# Reading a minibinder's interface with a DUF4844 protein

The target, a DUF4844 domain-containing protein from Bacteroidota: MTKTIITILTIFTLAACEPKKIETQKNAMNKFEQFKAKEKFVIDTTTLYPGIGNPKLKPILTEKINNVADSFQTISKTQNPTDEDYQKEIEKGLASFDDIYNDLDTEDRERVCFYFEEIMDIVGLKSSEGKLNDFMY

The starting minibinder, 89 residues long: MAARARSGPLTEREREIIEEIMALLDKDYRESERPLIRGFLESLTEEELEELYEILREQKARGDPTPAEQMAAMRAYQREVRRRRGARW

Modelled complex:
Amino acid sequence: MTKTIITILTIFTLAACEPKKIETQKNAMNKFEQFKAKEKFVIDTTTLYPGIGNPKLKPILTEKINNVADSFQTISKTQNPTDEDYQKEIEKGLASFDDIYNDLDTEDRERVCFYFEEIMDIVGLKSSEGKLNDFMY
Amino acid sequence: MAARARSGPLTEREREIIEEIMALLDKDYRESERPLIRGFLESLTEEELEELYEILREQKARGDPTPAEQMAAMRAYQREVRRRRGARW
Repeated sequence: MTKTIITILTIFTLAACEPKKIETQKNAMNKFEQFKAKEKFVIDTTTLYPGIGNPKLKPILTEKINNVADSFQTISKTQNPTDEDYQKEIEKGLASFDDIYNDLDTEDRERVCFYFEEIMDIVGLKSSEGKLNDFMY
Repeated sequence: MAARARSGPLTEREREIIEEIMALLDKDYRESERPLIRGFLESLTEEELEELYEILREQKARGDPTPAEQMAAMRAYQREVRRRRGARW
């Protein structure tokens, strides 16, 4: 009988930490549609937001925010959405602002973060792992 | 989605606290900023107004805050209120 231990392939496969599954809320699809439909970057006294600094940026910023919502919505429909899936989309979404970042005033940067937080709330994602804070500062 | 609006008119107590907060603010705010701040204050409950008043009063007692420092304190408080109310998902 084969005592031939021929090939112990030493695979240094680290045991990967399983990404945390985030169950999609029953009403999430309706919340995404409401979020995407609402007008963005308008005055909002309840958040001390004075409205868009540069009106020419409003369509561009709105599109970028709604693209993030679309990506979150797509993930939320998959069989096993995970925290890691959403974190990657936050990173990509924030990076999409790089080309106009220096054109944003402080209030508009905060408003971008506010919309990311609303999107995160739709899926129950509790933390951006510091990415929103890094976007501000 | 718009933040929840107050039901009904401001109470006398709420109006008093709002005016006390407005009196703490530095006079050098731009004309457009004071209506924005007042609109924010009118969105708060009485308990929230009392809490914010104490925060701003203590800030002023520790030093002579600039308009930017006062606004930063109000924005920090706004974020705290939003977190307390935003557990809807």

The site has two parts. A target loop, I43 to P50, offers threonines and hydrophobic side chains to binder helix 2 (L36, F40, S43) and part of helix 4. Beside it, a helical surface presents target E107, E110, F114 and E117 to the arginines of binder helix 4 (R75, R79, R82).

Nothing here is measured: structures and binding effects alike are computational predictions. Each variant is built from the working design, the best so far, and compared with it.

## Q78->R/R82->H

As a variant of the starting design, Q78->R/R82->H is predicted to be a far weaker binder. Originally, binder Q78 rests on target T47, while binder R82 lies against target F114 and forms a salt bridge with E117. The variant has no reliable pose, so neither change can be singled out.

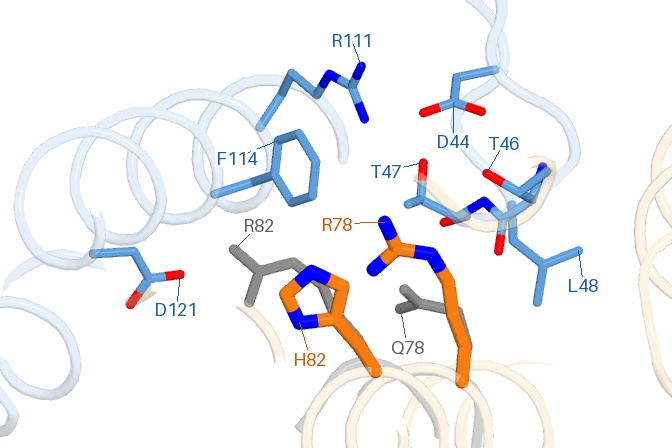
Q78->R/R82->H on the earlier pose, with old side chains gray, new ones orange and target residues, including T47 and F114, blue. Only one of the repeated predictions is pictured each time, with dashes for its possible hydrogen bonds; the discussion ignores those that don't recur across predictions.

## L36->K/R75->N/R82->H

Following L36->K/R75->N/R82->H, the target is expected to be bound far less well. Binder L36 nestles among target I43, T45, L48, Y49 and P50, an awkward place for a charge. Asparagine also cannot reproduce binder R75's salt bridge to target E107. Either could explain the uncertain docking.

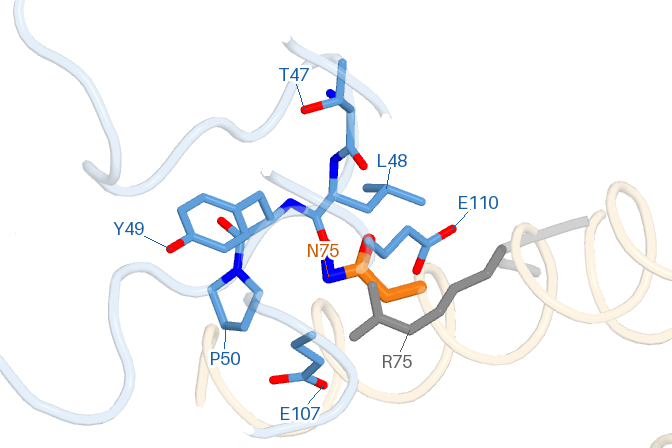
R75->N near target L48 and E107.

## Q78->R/A87->G

Carrying Q78->R/A87->G, the binder is predicted to be far weaker. It gains a long, charged side chain near target T47 and a flexible glycine in its tail, where A87 has no lasting contact. No trustworthy pose emerges to explain the loss.

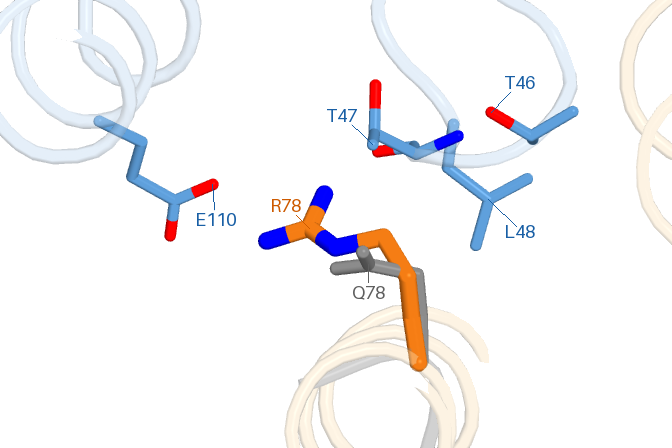
Q78->R on the earlier pose, near target T47 and E110.

## A3->K/R75->D

The A3->K/R75->D variant is computed to be a much weaker binder, with no settled pose. Binder A3 makes no stable contact, but R75 hydrogen-bonds to the target's L48 backbone and pairs with its E107. Aspartate would plausibly turn that attraction into repulsion.

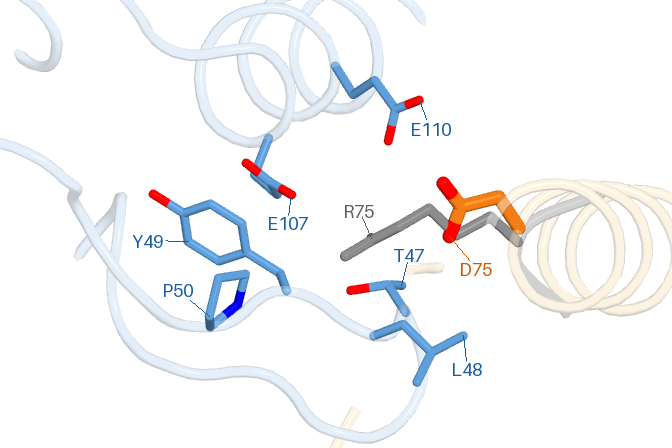
R75->D on the earlier pose, near target L48 and E107.

## L36->A/Q78->K/R82->A

Following L36->A/Q78->K/R82->A, predicted binding is weaker and the pose is uncertain. The alanines remove most of the leucine that meets the target loop and the charge that pairs with target E117. These likely costs cannot be separated from the lysine's effect.

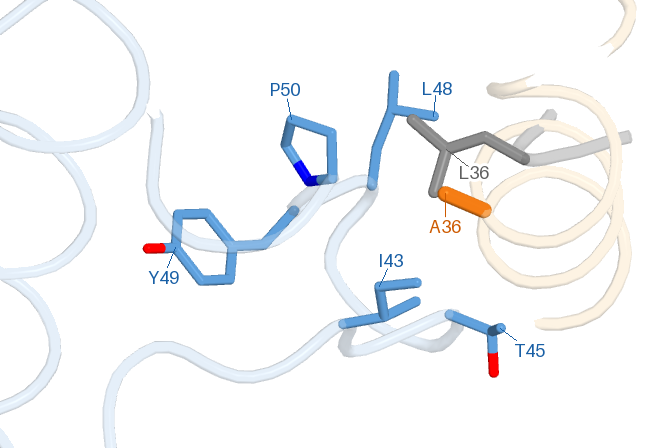
L36->A near target I43, L48 and P50.

## A2->P/R82->H

Carrying A2->P/R82->H, the binder is predicted to be far stronger and becomes the working design. Binder H82 stays against target F114 and replaces the E117 salt bridge with a hydrogen bond. In the binder's tail, R88 and W89 gain backbone hydrogen bonds to target S128 and G130 respectively, while binder M71 leaves target L48.

The shorter histidine may let the tail settle. Yet it also appears in two earlier losses, and binder position 2 makes no lasting contact, so the credit stays with the pair.

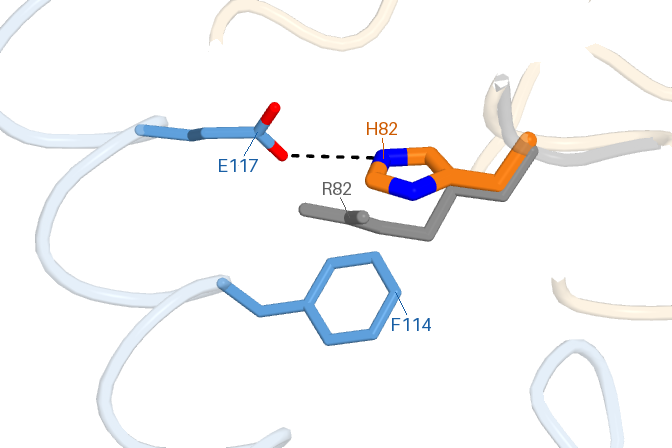
R82->H near target F114 and E117, with the old binder on the new pose.

## A3->M/R79->H/W89->N

The A3->M/R79->H/W89->N variant is modelled as a far weaker binder that cannot be placed reliably. Binder W89 occupies a partly hydrophobic patch including target C113, L132 and M136, which small, polar asparagine probably covers poorly. Mostly neutral histidine is also unlikely to preserve binder R79's salt bridge to target E110.

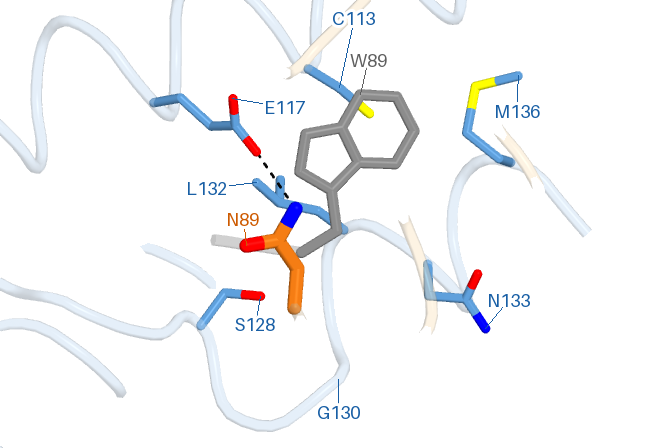
W89->N near target C113, L132 and M136.

## Q78->R/A87->G, with P2 and H82 present

Following Q78->R/A87->G, the target is now expected to be bound better, and both changes are kept. Binder R78 adds a hydrogen bond to the target's T47 backbone and a salt bridge to its E110. Binder G87 only grazes target E117, but its flexibility may help the tail shift: binder R88 now meets target E117 and the L125 and K126 backbones, while tail bonds to S128 and G130 go.

This pair is harmful in the starting design, so context matters. Only binder P2 and G87 distinguish this design from the first variant, a reversal the contacts do not fully explain.

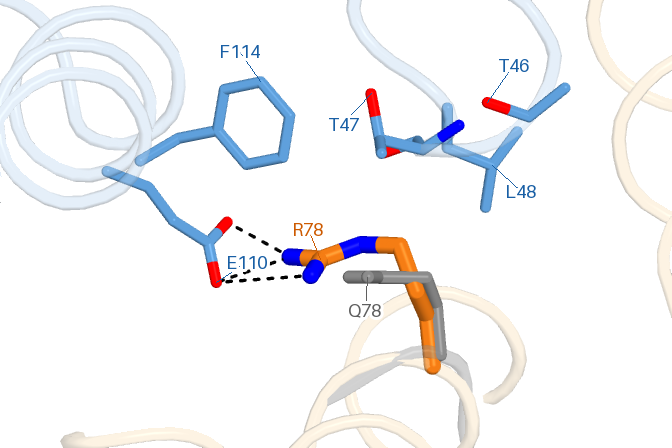
Q78->R near target T47, E110 and F114.

## G39->M/M74->Q/R75->Q

Carrying G39->M/M74->Q/R75->Q, the binder is predicted to be much weaker, without a dependable pose. Binder G39 and M74 merely brush target T45 and L48. Losing the charge opposite target E107 is one likely cause, and added bulk at binder position 39 is another.

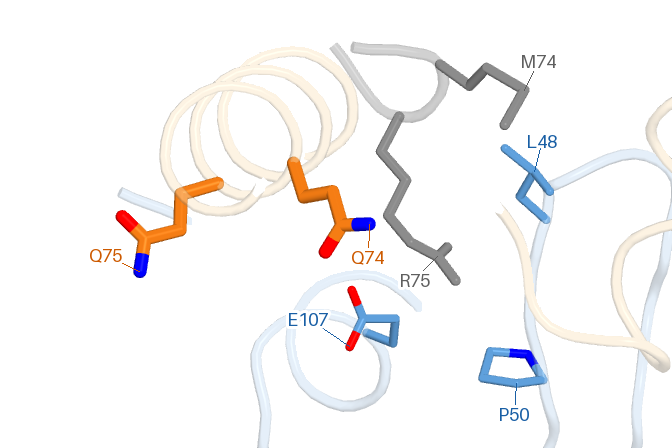
M74->Q/R75->Q on the earlier pose, near target L48, P50 and E107.

## L36->F/R88->E

The L36->F/R88->E variant is computed to bind far more weakly, in a different pose. Binder R88 forms salt bridges with target E117 and D121; glutamate, probably repelled, holds no contact. Binder F36 ends up against target G130 and N133, away from the loop that leucine covers.

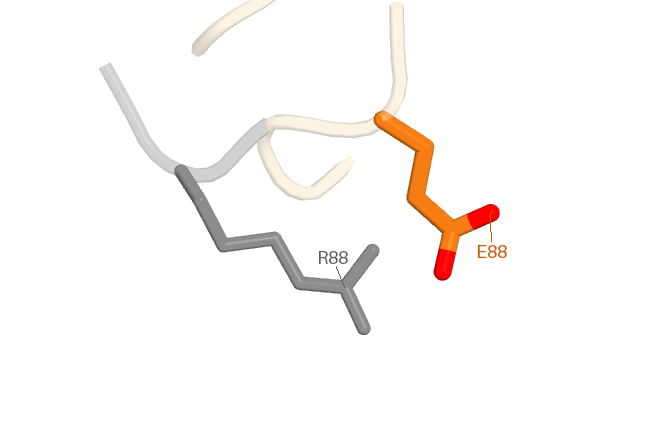
R88->E, with the old binder on the new pose and no target residue close enough to draw.

## F40->Y/H82->Y/R88->Q

Following F40->Y/H82->Y/R88->Q, expected binding is far worse and no clear pose forms. Glutamine cannot make binder R88's salt bridges, and tyrosine at binder position 82 may crowd target E117. The effect of the added hydroxyl at binder position 40, beside target L48, is unresolved.

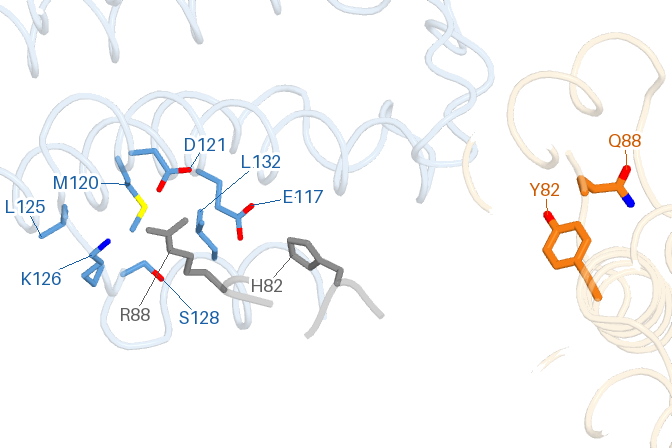
H82->Y/R88->Q on the earlier pose, near target E117 and D121.

## R79->Y/R88->Q

Carrying R79->Y/R88->Q, the binder is modelled as far weaker. Binder Y79 only skims target Y137, while binder Q88 hydrogen-bonds to the target backbone at K126, S128 and N133. These neutral contacts apparently cannot replace the lost salt bridges to target E110, E117 and D121.

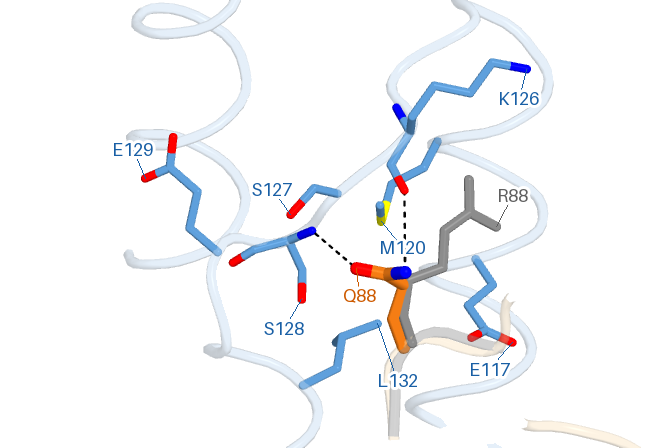
R88->Q near target E117, K126 and S128.

## R6->K/P35->A/W89->F

The R6->K/P35->A/W89->F variant is predicted to be a stronger binder and becomes the working design. Binder F89 retains packing against target E110, C113, F114, E117, L132 and M136, giving up N133 and a hydrogen bond to E110. Binder position 6 still has no lasting contact, and position 35 still just brushes target T45. A better fit for the smaller ring is plausible, though not isolated here.

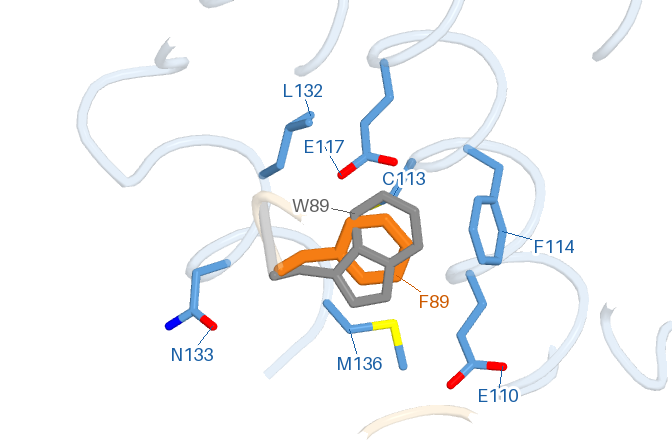
W89->F near target C113, F114, L132 and M136.

## F40->Y/R78->S

Following F40->Y/R78->S, the target is expected to be bound about as well, so the working design stays. Binder Y40 keeps target L48 and trades a T45 backbone bond for contact with T46. Binder S78 scarcely reaches the loop, and positions 78 and 79 both lose their salt bridges to target E110. Those bridges seem dispensable, unless new packing compensates.

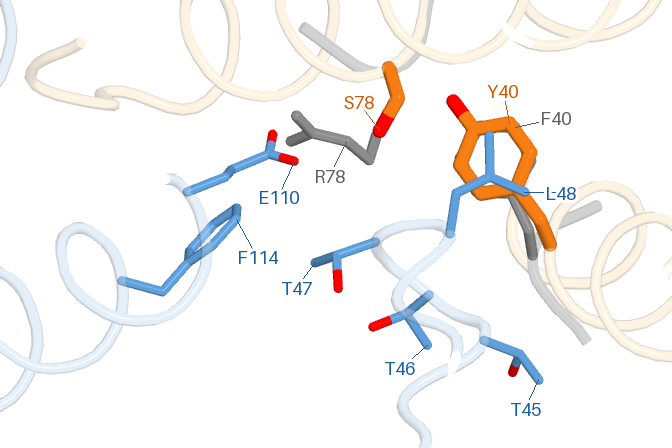
F40->Y/R78->S near target T46, T47, L48 and E110.

## K60->F/H82->R/F89->W

Carrying K60->F/H82->R/F89->W, the binder is predicted to be far weaker. Binder position 60 stays out of the interface, while the restored R82 and W89 both bond to target E117. Binder R88 loses its packing there, and binder R75 its hydrogen bond to target L48. The larger side chains may disturb their neighbours, so an added salt bridge need not mean a gain.

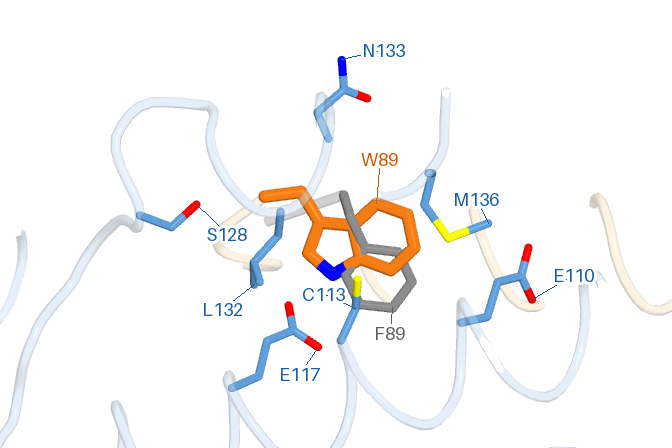
F89->W near target E117, L132 and M136.

## A35->Q/R79->M/R88->H

The A35->Q/R79->M/R88->H variant is computed to be a much weaker binder. Binder H88 stays in place, but offers target D121 a hydrogen bond instead of a salt bridge and loses the L125 backbone. Binder M79 cannot pair with target E110, and binder Q35 hardly meets target T45. Lost positive charge is again the likely cost.

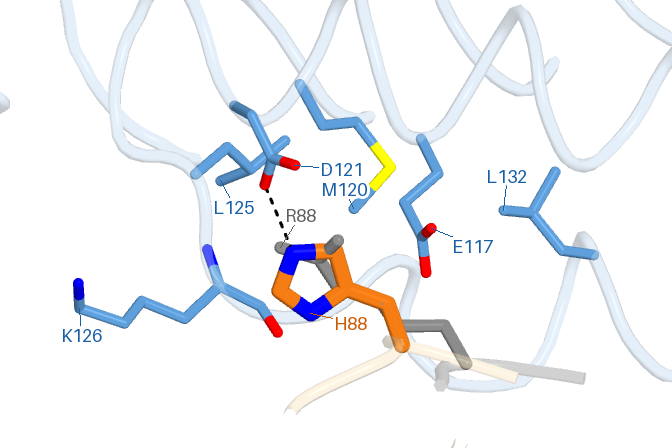
R88->H near target E117, D121 and K126.

## G39->L/H82->K

Following G39->L/H82->K, predicted binding is far worse, with no convincing pose. Leucine may crowd target T45, and flexible lysine may fit target F114 and E117 less well than histidine's ring. The two effects cannot be separated.

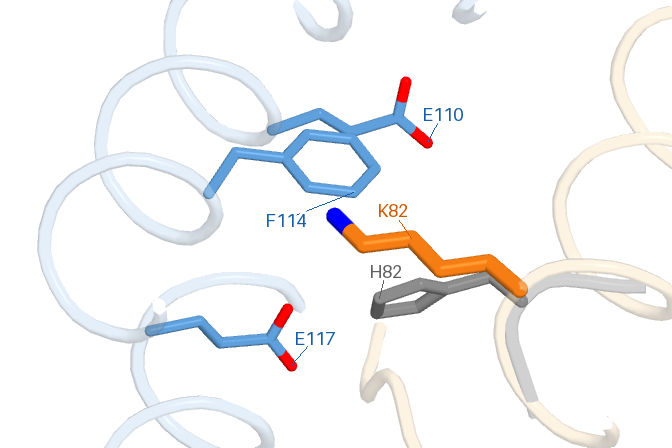
H82->K on the earlier pose, near target F114 and E117.

## K27->P/R78->M

Carrying K27->P/R78->M, the binder is predicted to be about as strong, and the changes are not kept. Binder position 27 has no stable contact. Binder M78 still lies against target T47 and F114 without arginine's polar bonds, while binder M71 regains target L48. Packing may suffice here.

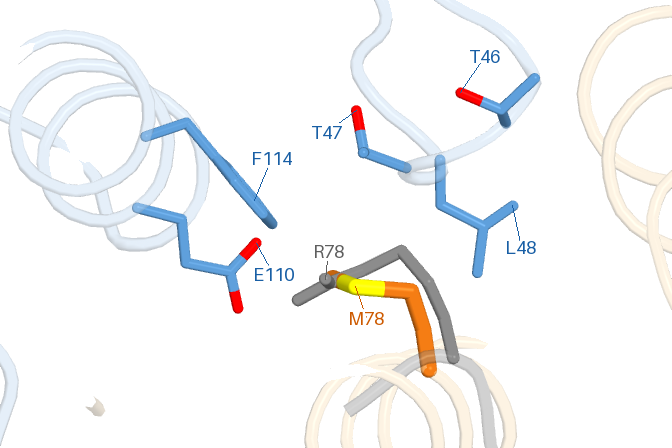
R78->M near target T47, E110 and F114.

## The resulting design

The best design overall carries A2->P/R6->K/P35->A/Q78->R/R82->H/A87->G/W89->F. It is predicted to bind far better than the start, with a confidently modelled interface.

Its sequence: MPARAKSGPLTEREREIIEEIMALLDKDYRESERALIRGFLESLTEEELEELYEILREQKARGDPTPAEQMAAMRAYRREVHRRRGGRF

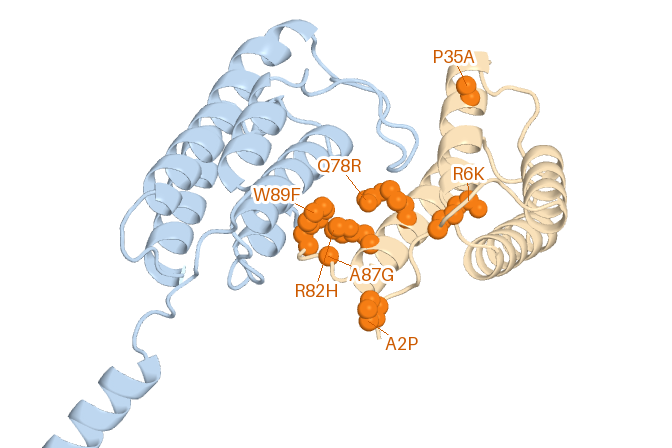
The final complex, with the target pale blue, the binder pale orange and side chains that differ from the start as orange spheres.

## What this target wants

Every variant combines changes, so preferences at single positions are inferences. Against the target loop around L48, the predictions favor leucine at binder position 36, an aromatic ring at 40 and arginine at 75, which also reaches target E107.

Across the target's helices, they favor binder H82 against target F114 and E117, and a tail that brings binder R88 to target D121 and the nearby backbone. The patch around target C113, L132 and M136 suits an aromatic residue at binder position 89, with phenylalanine in the best design. Binder position 78 is more forgiving, accepting serine or methionine alongside other changes. Binder R79 is the safer choice at its position, although its salt bridge is not always needed.

The predictions disfavor removing or reversing the charge at binder positions 75 and 88, replacing L36, and adding bulk at 39. Once the tail is seated, they also disfavor exchanging H82 for a longer or larger side chain.